The target is the Syndetin C-terminal domain-containing protein from Mesangiospermae, possibly just one domain of it.

Target sequence: MWMQHACQIQDLLLEYGLEIVAETLIEGLSHVRRCTDEGRALMSLDLQVLINGLQHFVSINVKPKLQTVETFVKAYYLPETEYVHWARSHPEYSKTQVIGLVNLVAMTKSWKRKIRLEVLEKIEASVI

Starting minibinder: SSSFSSKSSSKSSKKYRKIVAQVLKVLIEIIKSNGSGPEAEEIVKALKRLLKRFMSWLDDDDD

Co-folded model of the target and the binder:
């Protein structure tokens, strides 16, 4: 009984906390102004390790929460032509979060200014 | 203006940073009490790397 009760409390705390962690990671990633392709890839690899392995040690369903973070991390690698469609396909991210991601990518990958402004404008206008 | 917005954002990041650290510390404790060996160590290392990268990236040293 004590062990079952402690496991239930632990699961509730982990469920809530992991959701906060996922939301916090995405929000913070949307404010990153500089990164390297290597740093982004290493974060994606660590998230994959967690998505595939953490489930063996906890009863809560970790994959949906961590997958949402990984999807945002991996969007860094999308071609510039894909961001408008991607933004529309992922309403779980706020417009400001997607704009922050695009600004990071455009600066890091040295997009032409016209392309960057065009993509940002379409994302701003995506909810008519 | 932008300095207020920047400082406010940094303060919010430090709050969430503490929450992330606490949740990740709890996860590490759970893994260590539920298992040992290379598999558990790999997960703990991944959590620690994730935390370290997140913290480093939230610092004003740009990355």
């Amino acid at each position: 009984m004590w062990m079952q009760h402690a496991c239930q409390i632990q699961d509730l705390l982990l469920e809530y906390g992991l959701e906060i962690v996922a939301e916090t990671l995405i929000e913070g990633l949307s404010h990153v102004r500089r990164c390297t392709d290597e740093g982004r890839a290493l974060m994606s690899l660590d998230l994959q390790v967690l998505i595939n392995g953490l489930q063996h040690f906890v009863s809560i369903n970790v994959k949906p929460k961590l997958q949402t973070v990984e999807t945002f991390v991996k969007a860094y690698y999308l071609p510039e032509t894909e961001y408008v469609h991607w933004a529309r396909s992922h309403p779980e991210y706020s417009k400001t979060q997607v704009i922050g991601l695009v600004n990071l990518v455009a600066m890091t990958k040295s997009w032409k200014r016209k392309i960057r402004l065009e993509v940002l404008e379409k994302i701003e206008a995506s909810v008519i | 203006s932008s300095s207020f917005s920047s400082k406010s954002s940094s303060k919010s990041s430090k709050k969430y940073r503490k929450i992330v650290a606490q949740v990740l510390k709890v996860l590490i404790e759970i893994i260590k009490s539920n298992g040992s060996g290379p598999e558990a160590e790999e997960i703990v290392k991944a959590l620690k790397r994730l935390l370290k990268r997140f913290m480093s990236w939230l610092d004003d040293d740009d990355d």

Nothing here is measured in the lab: the structures and the effects of mutations are all computed predictions.

## Candidate 1: Y16L

Y16, on the binder's first helix, rests against target T24. On the matter of Y16L, predicted binding is essentially unaffected. The leucine only grazes target I20 and T24, while binder A46 picks up target D46. The aromatic ring seems dispensable, and the starting design remains the baseline.

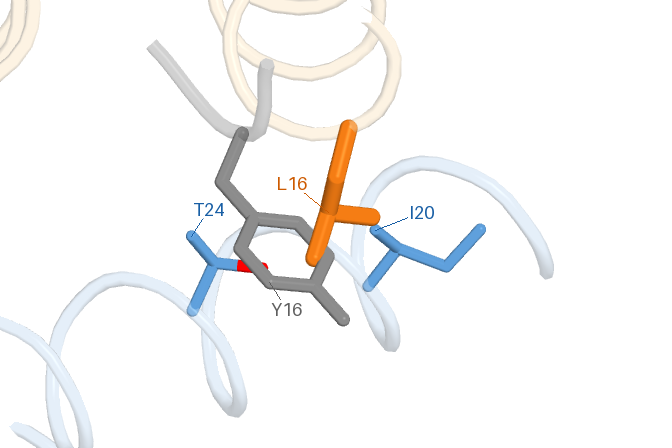
Y16L beside target I20 and T24, with the old side chain in gray, the new one in orange and target residues in blue. Throughout, dashed lines are the polar contacts of just the one model drawn; the text goes by what most predictions agree on, which may be fewer bonds.

## Candidate 2: L24I and G35N

Binder L24, on helix 1, has no steady target contact, and G35, in the loop between the helices, just brushes target F57. Together, L24I and G35N improve predicted binding and become the baseline.

N35 now lies against F57, while I24 still has no steady partner. Binder L50 gains target M43, and binder N34 loses its hydrogen bond to the F57 backbone. Covering that ring with a side chain could explain the gain, but neither mutation is tested alone.

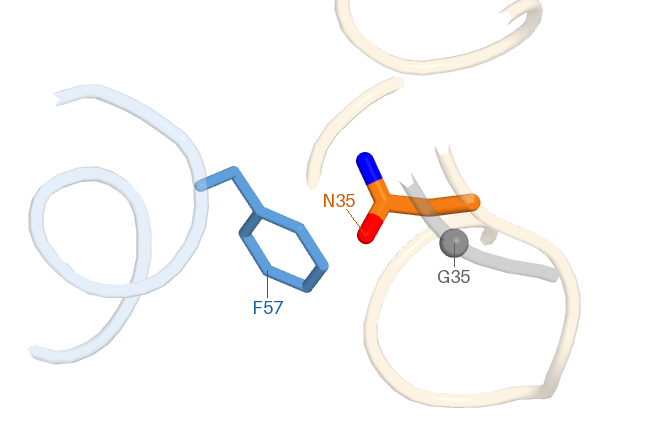
G35N beside target F57.

## Candidate 3: I43V and D61N

On binder helix 2, I43 touches target V49, L50, G53, L54 and F57, and D61 leans on target R33. The way I see it, I43V with D61N is a gain for predicted binding, and both carry forward.

The smaller valine keeps target G53, L54 and F57. N61 sits against target V32 and R33 and hydrogen-bonds to the backbone of H31 and R33. An amide can donate hydrogen bonds as well as accept them, which may suit this stretch of backbone, though the valine could share the credit.

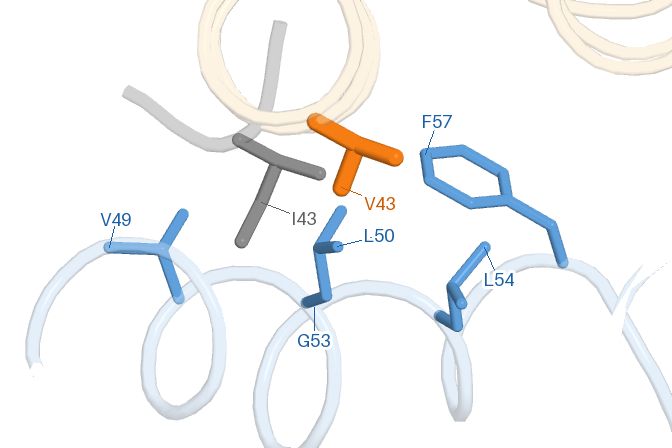
I43V among target V49, L50, G53, L54 and F57.

## Candidate 4: I30L and E39Q

Binder I30, on helix 1, meets target Q10, L13 and L14, and E39, on helix 2, meets target H56. Swap in I30L and E39Q and the design is expected to bind much like the baseline, which stays.

L30 only skims target Q10 and L14, whereas Q39 hydrogen-bonds to target H56 and reaches F57. A loss and a gain may cancel, or neither may matter much.

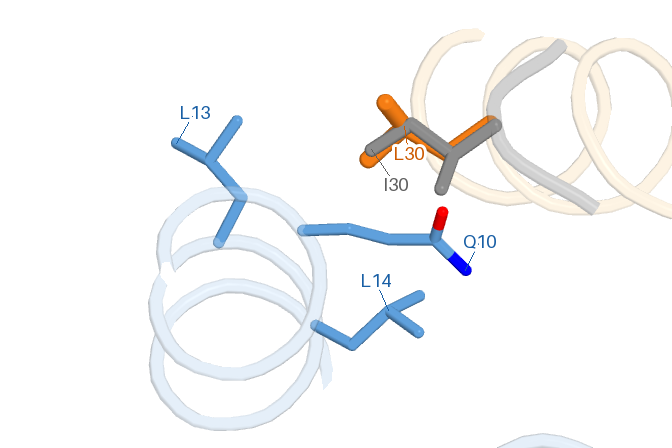
I30L beside target Q10, L13 and L14.

## Candidate 5: A46T

A46, on binder helix 2, sits against target V49 and L50. With A46T, predicted binding suffers, and the alanine stays. Threonine keeps those neighbors and adds target D46, but binder N61 loses its hydrogen bond to the target H31 backbone. I suspect a branched, polar side chain fits poorly here and nudges the helix.

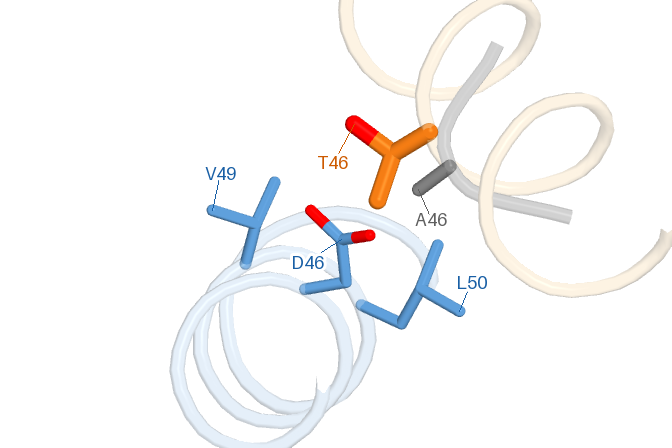
A46T beside target D46, V49 and L50.

## Candidate 6: L50F and F54L

Further along helix 2, binder L50 contacts target L25, M43 and L47, and binder F54 contacts target L25 and G28. L50F with F54L weakens modelled binding and is dropped.

F50 adds target D46, and binder L54 moves onto target L29 and M43. Contacts shift along both helices: binder V23 trades target G17 for T24, for example, and binder V43 loses target L54. Moving the ring by a helical turn appears to reseat the binder less favorably.

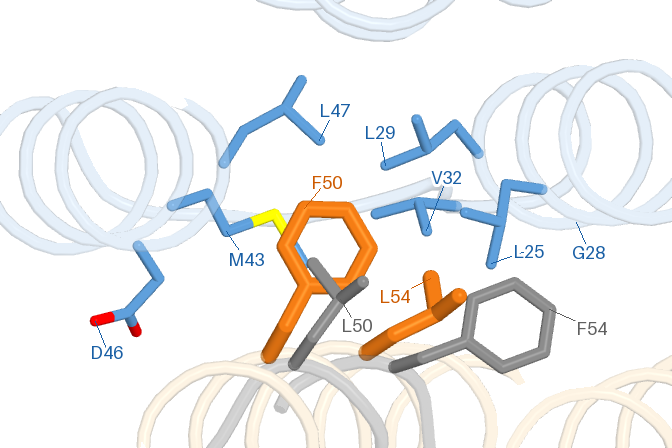
L50F and F54L among target L25, G28, L29, V32, M43, D46 and L47.

## Candidate 7: L50F

Here binder L50, the neighbor of target L25, M43 and L47, changes alone. As I read it, L50F is a large loss for predicted binding, so the leucine stays.

The phenylalanine touches the same residues, so the contacts don't explain the drop. A rigid ring may be too bulky for this site. The milder loss in candidate 6 would fit, if F54L frees some room.

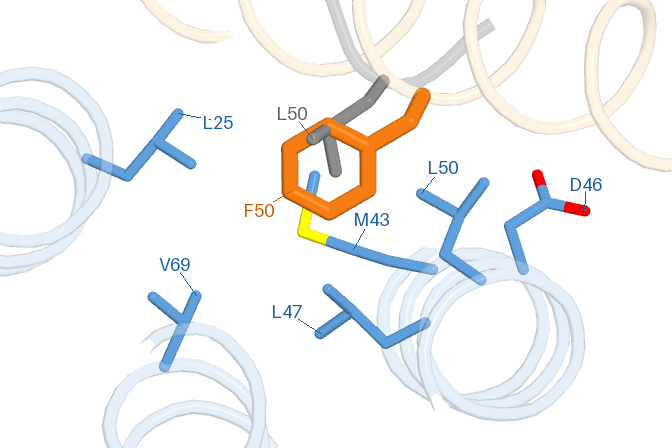
L50F among target L25, M43, D46, L47, L50 and V69.

## Candidate 8: L47F

Binder L47, on helix 2, touches only target L50. Swap in L47F and the design ends up a stronger predicted binder, and the new baseline. The ring keeps target L50 and extends to L18 and L54, probably filling hydrophobic space that the leucine leaves open.

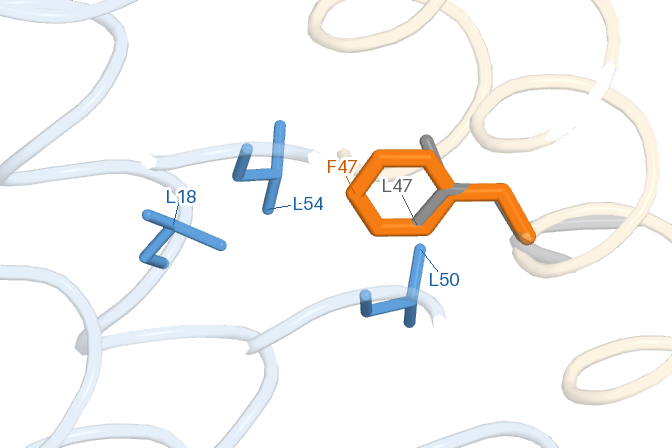
L47F among target L18, L50 and L54.

## Candidate 9: L50Y

Binder L50 still lies against target L25, M43 and L47. On the matter of L50Y, predicted binding suffers badly, and the mutation is discarded. The binder cannot be placed on the target with confidence, so there are no new contacts to read. Tyrosine presumably shares phenylalanine's trouble with bulk and adds a hydroxyl that is costly to bury.

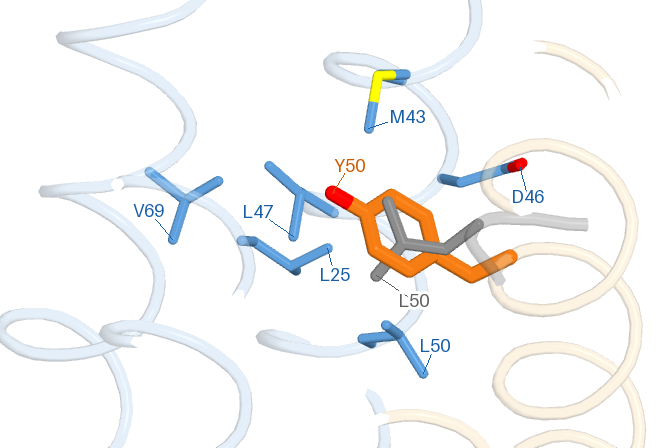
L50Y with target L25, M43, D46, L47, L50 and V69.

## Candidate 10: E42K

E42, on binder helix 2, makes only glancing contact with target V49. E42K has no real effect on computed binding and is not kept. The lysine settles against V49, but indifference to a charge reversal suggests a peripheral position.

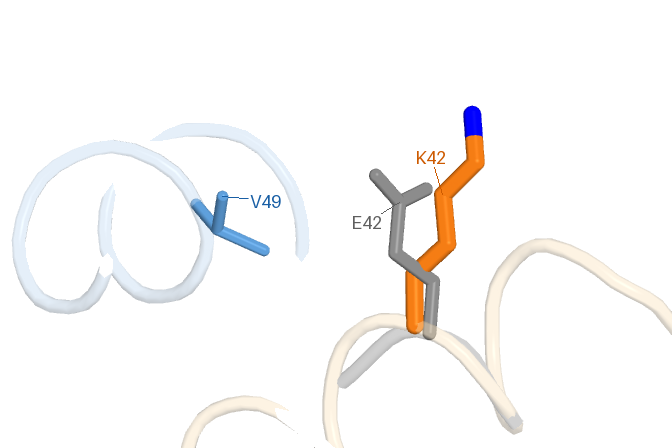
E42K beside target V49.

## Candidate 11: S5A and I30E

S5, in the binder's N-terminal loop, has no steady partner, while I30 touches target Q10, L13 and L14. To my eye, S5A with I30E is a non-event for predicted binding, and the baseline holds. A5 stays unengaged, and E30 keeps only target L13. As in candidate 4, thinning the contacts at position 30 seems to cost little.

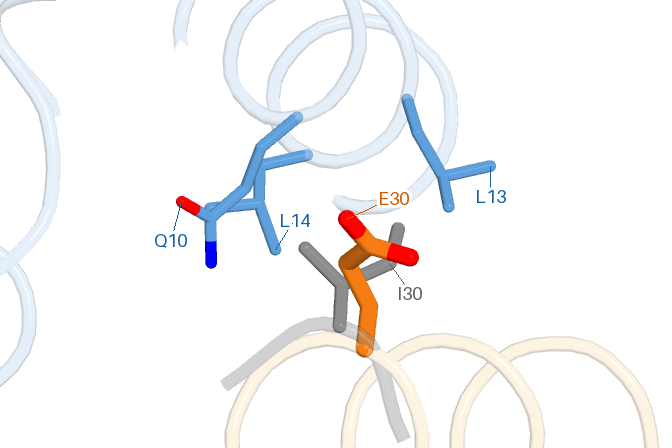
I30E beside target Q10, L13 and L14.

## Candidate 12: Y16L and L58Y

In this baseline, binder Y16 lies along target T24, E27, G28 and H31 and hydrogen-bonds to E27. Binder L58, late in helix 2, grazes target G28 and V32. Swap in Y16L and L58Y and the result is a weaker predicted binder, so neither is kept.

L16 retains target T24 and E27 without the hydrogen bond. Y58 presses on target G28 and bonds to its backbone, while binder N61 loses its bond to target H31. The new tyrosine may disturb that end of the interface, though this pair alone cannot show it.

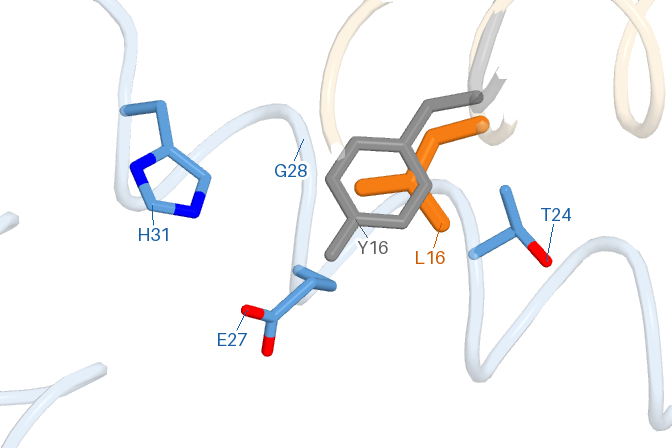
Y16L beside target T24, E27, G28 and H31.

## Candidate 13: V26M and R53Q

Binder V26, on helix 1, makes no lasting contact, and R53, on helix 2, stretches across target G39, L42 and M43. With V26M and R53Q, predicted binding is about unchanged, and the baseline stands. M26 brushes target L13 and G17, and Q53 keeps only target M43. The arginine's longer reach appears to add little.

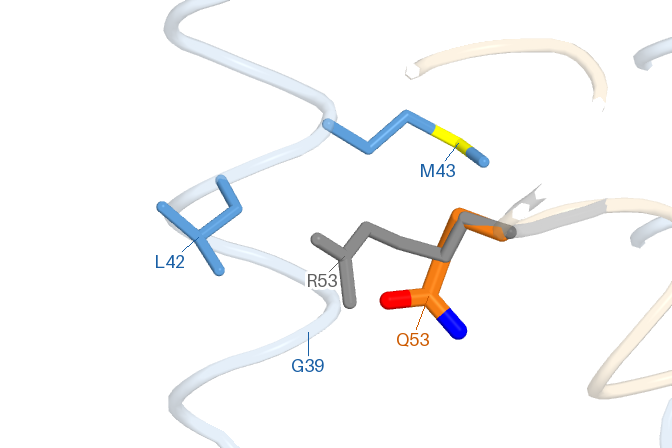
R53Q beside target G39, L42 and M43.

## Candidate 14: Y16L

Binder Y16, which spans target T24, E27, G28 and H31, now changes alone. Y16L has no appreciable effect on modelled binding, and the tyrosine stays.

The leucine holds target T24 and E27, while binder V20 loses T24 and binder F54 loses target L29. Since all this is tolerated, the loss in candidate 12 likely comes from L58Y, by itself or in combination.

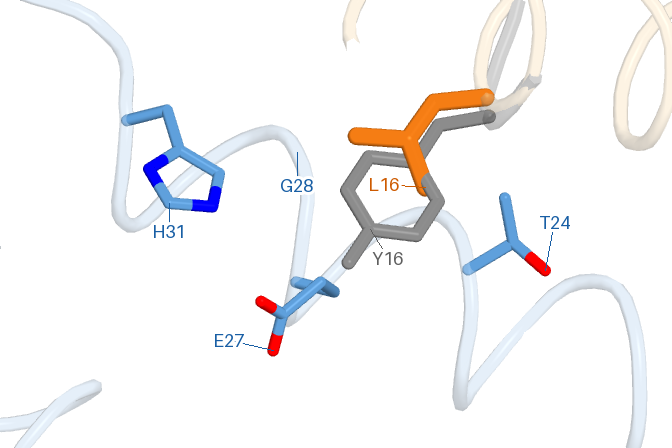
Y16L with target T24, E27, G28 and H31.

## Candidate 15: A40V

A40, early in binder helix 2, touches target F57. The way I see it, A40V is neutral for predicted binding, and it is not carried forward. Valine meets the same ring and nothing new, so there seems to be room for its extra carbons but no reward.

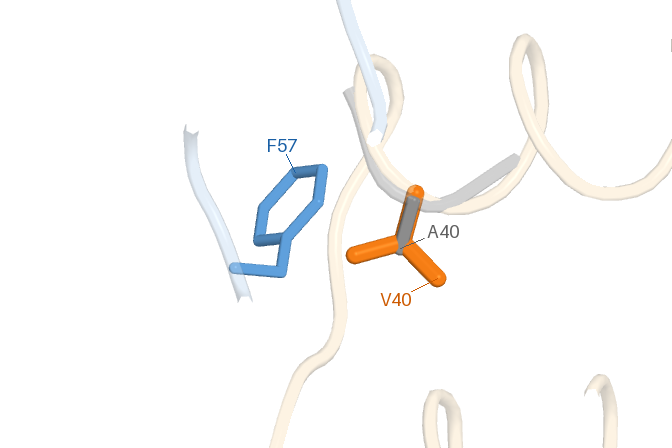
A40V beside target F57.

## Candidate 16: R49L and D60P

On binder helix 2, R49 forms a salt bridge with target D46, and the backbone of D60 hydrogen-bonds to target R34. Put in R49L and D60P and the design is predicted to bind more weakly, so both are dropped.

L49 scarcely reaches D46, and P60 has no steady contact. Binder N61 also loses target V32 and its bonds to the H31 and R33 backbone. Either the missing charge pair or a helix end distorted by proline could be responsible.

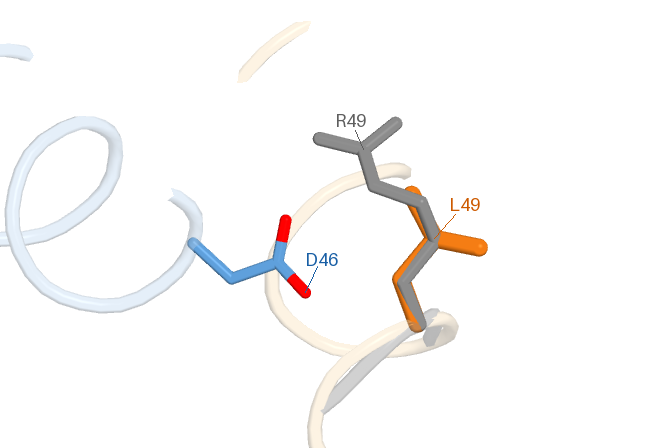
R49L beside target D46.

## Candidate 17: V23T and R53Q

Binder V23, on helix 1, sits over target G17 and V21, and R53 covers target G39, L42 and M43. As for V23T with R53Q, computed binding hardly moves, and the baseline stays. T23 keeps its neighbors and adds target I20, while Q53 again holds only target M43. Threonine's valine-like shape probably explains the tolerance at position 23.

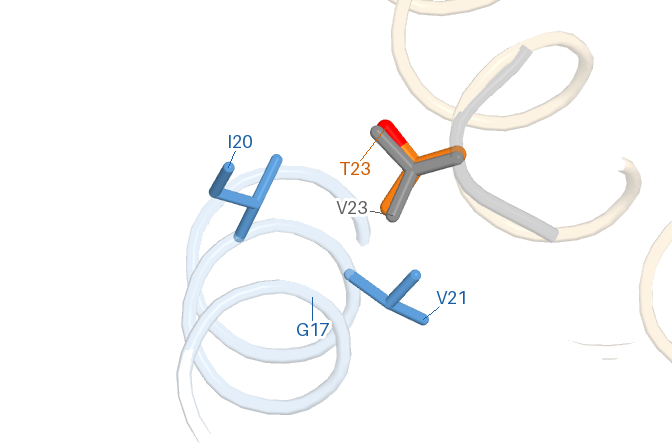
V23T beside target G17, I20 and V21.

## Candidate 18: F54N

Binder F54 lies across target L25, G28 and L29. F54N sharply weakens predicted binding and is discarded.

The asparagine barely reaches L25, and binder L50 loses target L25 and L47. New contacts elsewhere, including a salt bridge from binder R53 to target D46, do not compensate. A small polar group likely leaves this hydrophobic patch uncovered and loosens the neighboring packing.

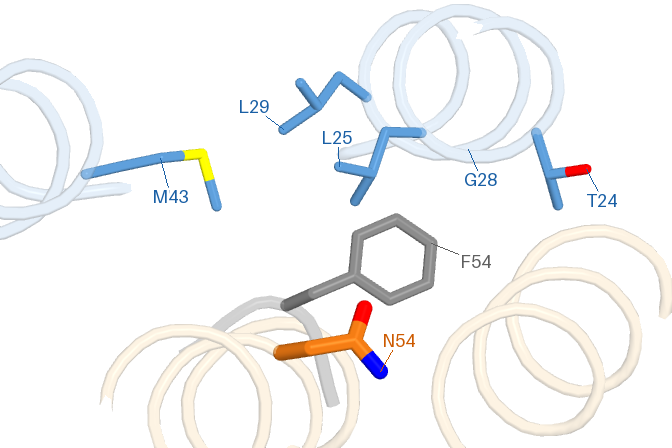
F54N among target T24, L25, G28, L29 and M43.

## Candidate 19: F47H and L50M

Binder F47 nestles among target L18, L50 and L54, and binder L50 among target L25, M43 and L47. I read F47H with L50M as a large loss for predicted binding, and neither is kept.

H47 only skims target L50, while M50 trades target L25 for target L50. Binder L27 and I30 shed contacts too, although binder R53 gains a salt bridge to target D46. A polar imidazole among leucines is a plausible cause, but the methionine may contribute.

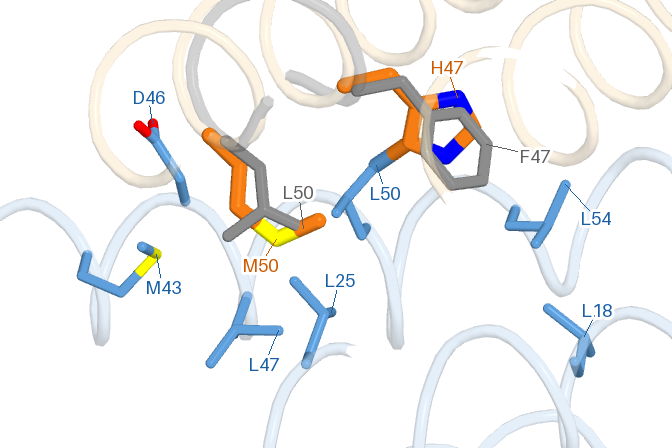
F47H and L50M among target L18, L25, M43, D46, L47, L50 and L54.

## What the predictions favor

The best design is candidate 8, which carries L24I, G35N, I43V, L47F and D61N. Its interface is modelled with confidence, and it is predicted to bind far better than the starting design.

Final sequence: SSSFSSKSSSKSSKKYRKIVAQVIKVLIEIIKSNNSGPEAEEVVKAFKRLLKRFMSWLDDNDD

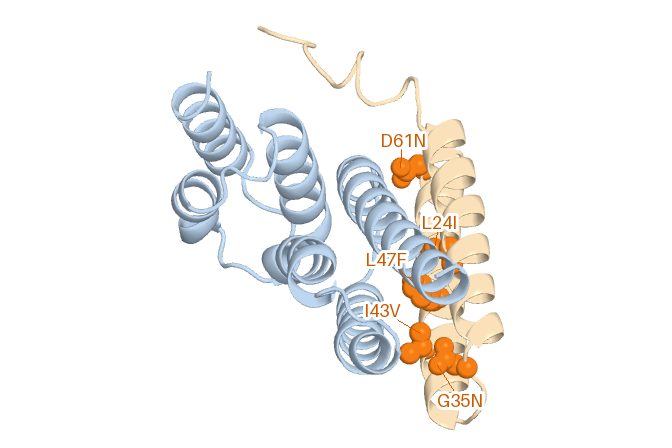
The final complex, with the target in pale blue, the binder in pale orange and side chains that differ from the start as orange spheres.

The predictions favor a closely fitted hydrophobic face on binder helix 2. That means phenylalanine at 47 against target L18, L50 and L54, leucine at 50 against target L25, M43 and L47, and phenylalanine at 54 over target L25, G28 and L29. A small alanine suits position 46. Binder L27 and W57 also make broad contacts but are never varied.

Around that core, the favored design has N35 and V43 on target F57, R49 paired with target D46, and N61 bonded to the backbone of target H31 and R33, although the support for each comes from paired mutations. Binder positions 16, 23, 26, 30, 39, 40, 42 and 53 appear tolerant of the substitutions tried.

The predictions argue most strongly against an aromatic ring at binder position 50 and against polar replacements in the core, namely asparagine at 54 and probably histidine at 47. They also disfavor threonine at 46 and, less certainly, tyrosine at 58, proline at 60 and loss of the positive charge at 49.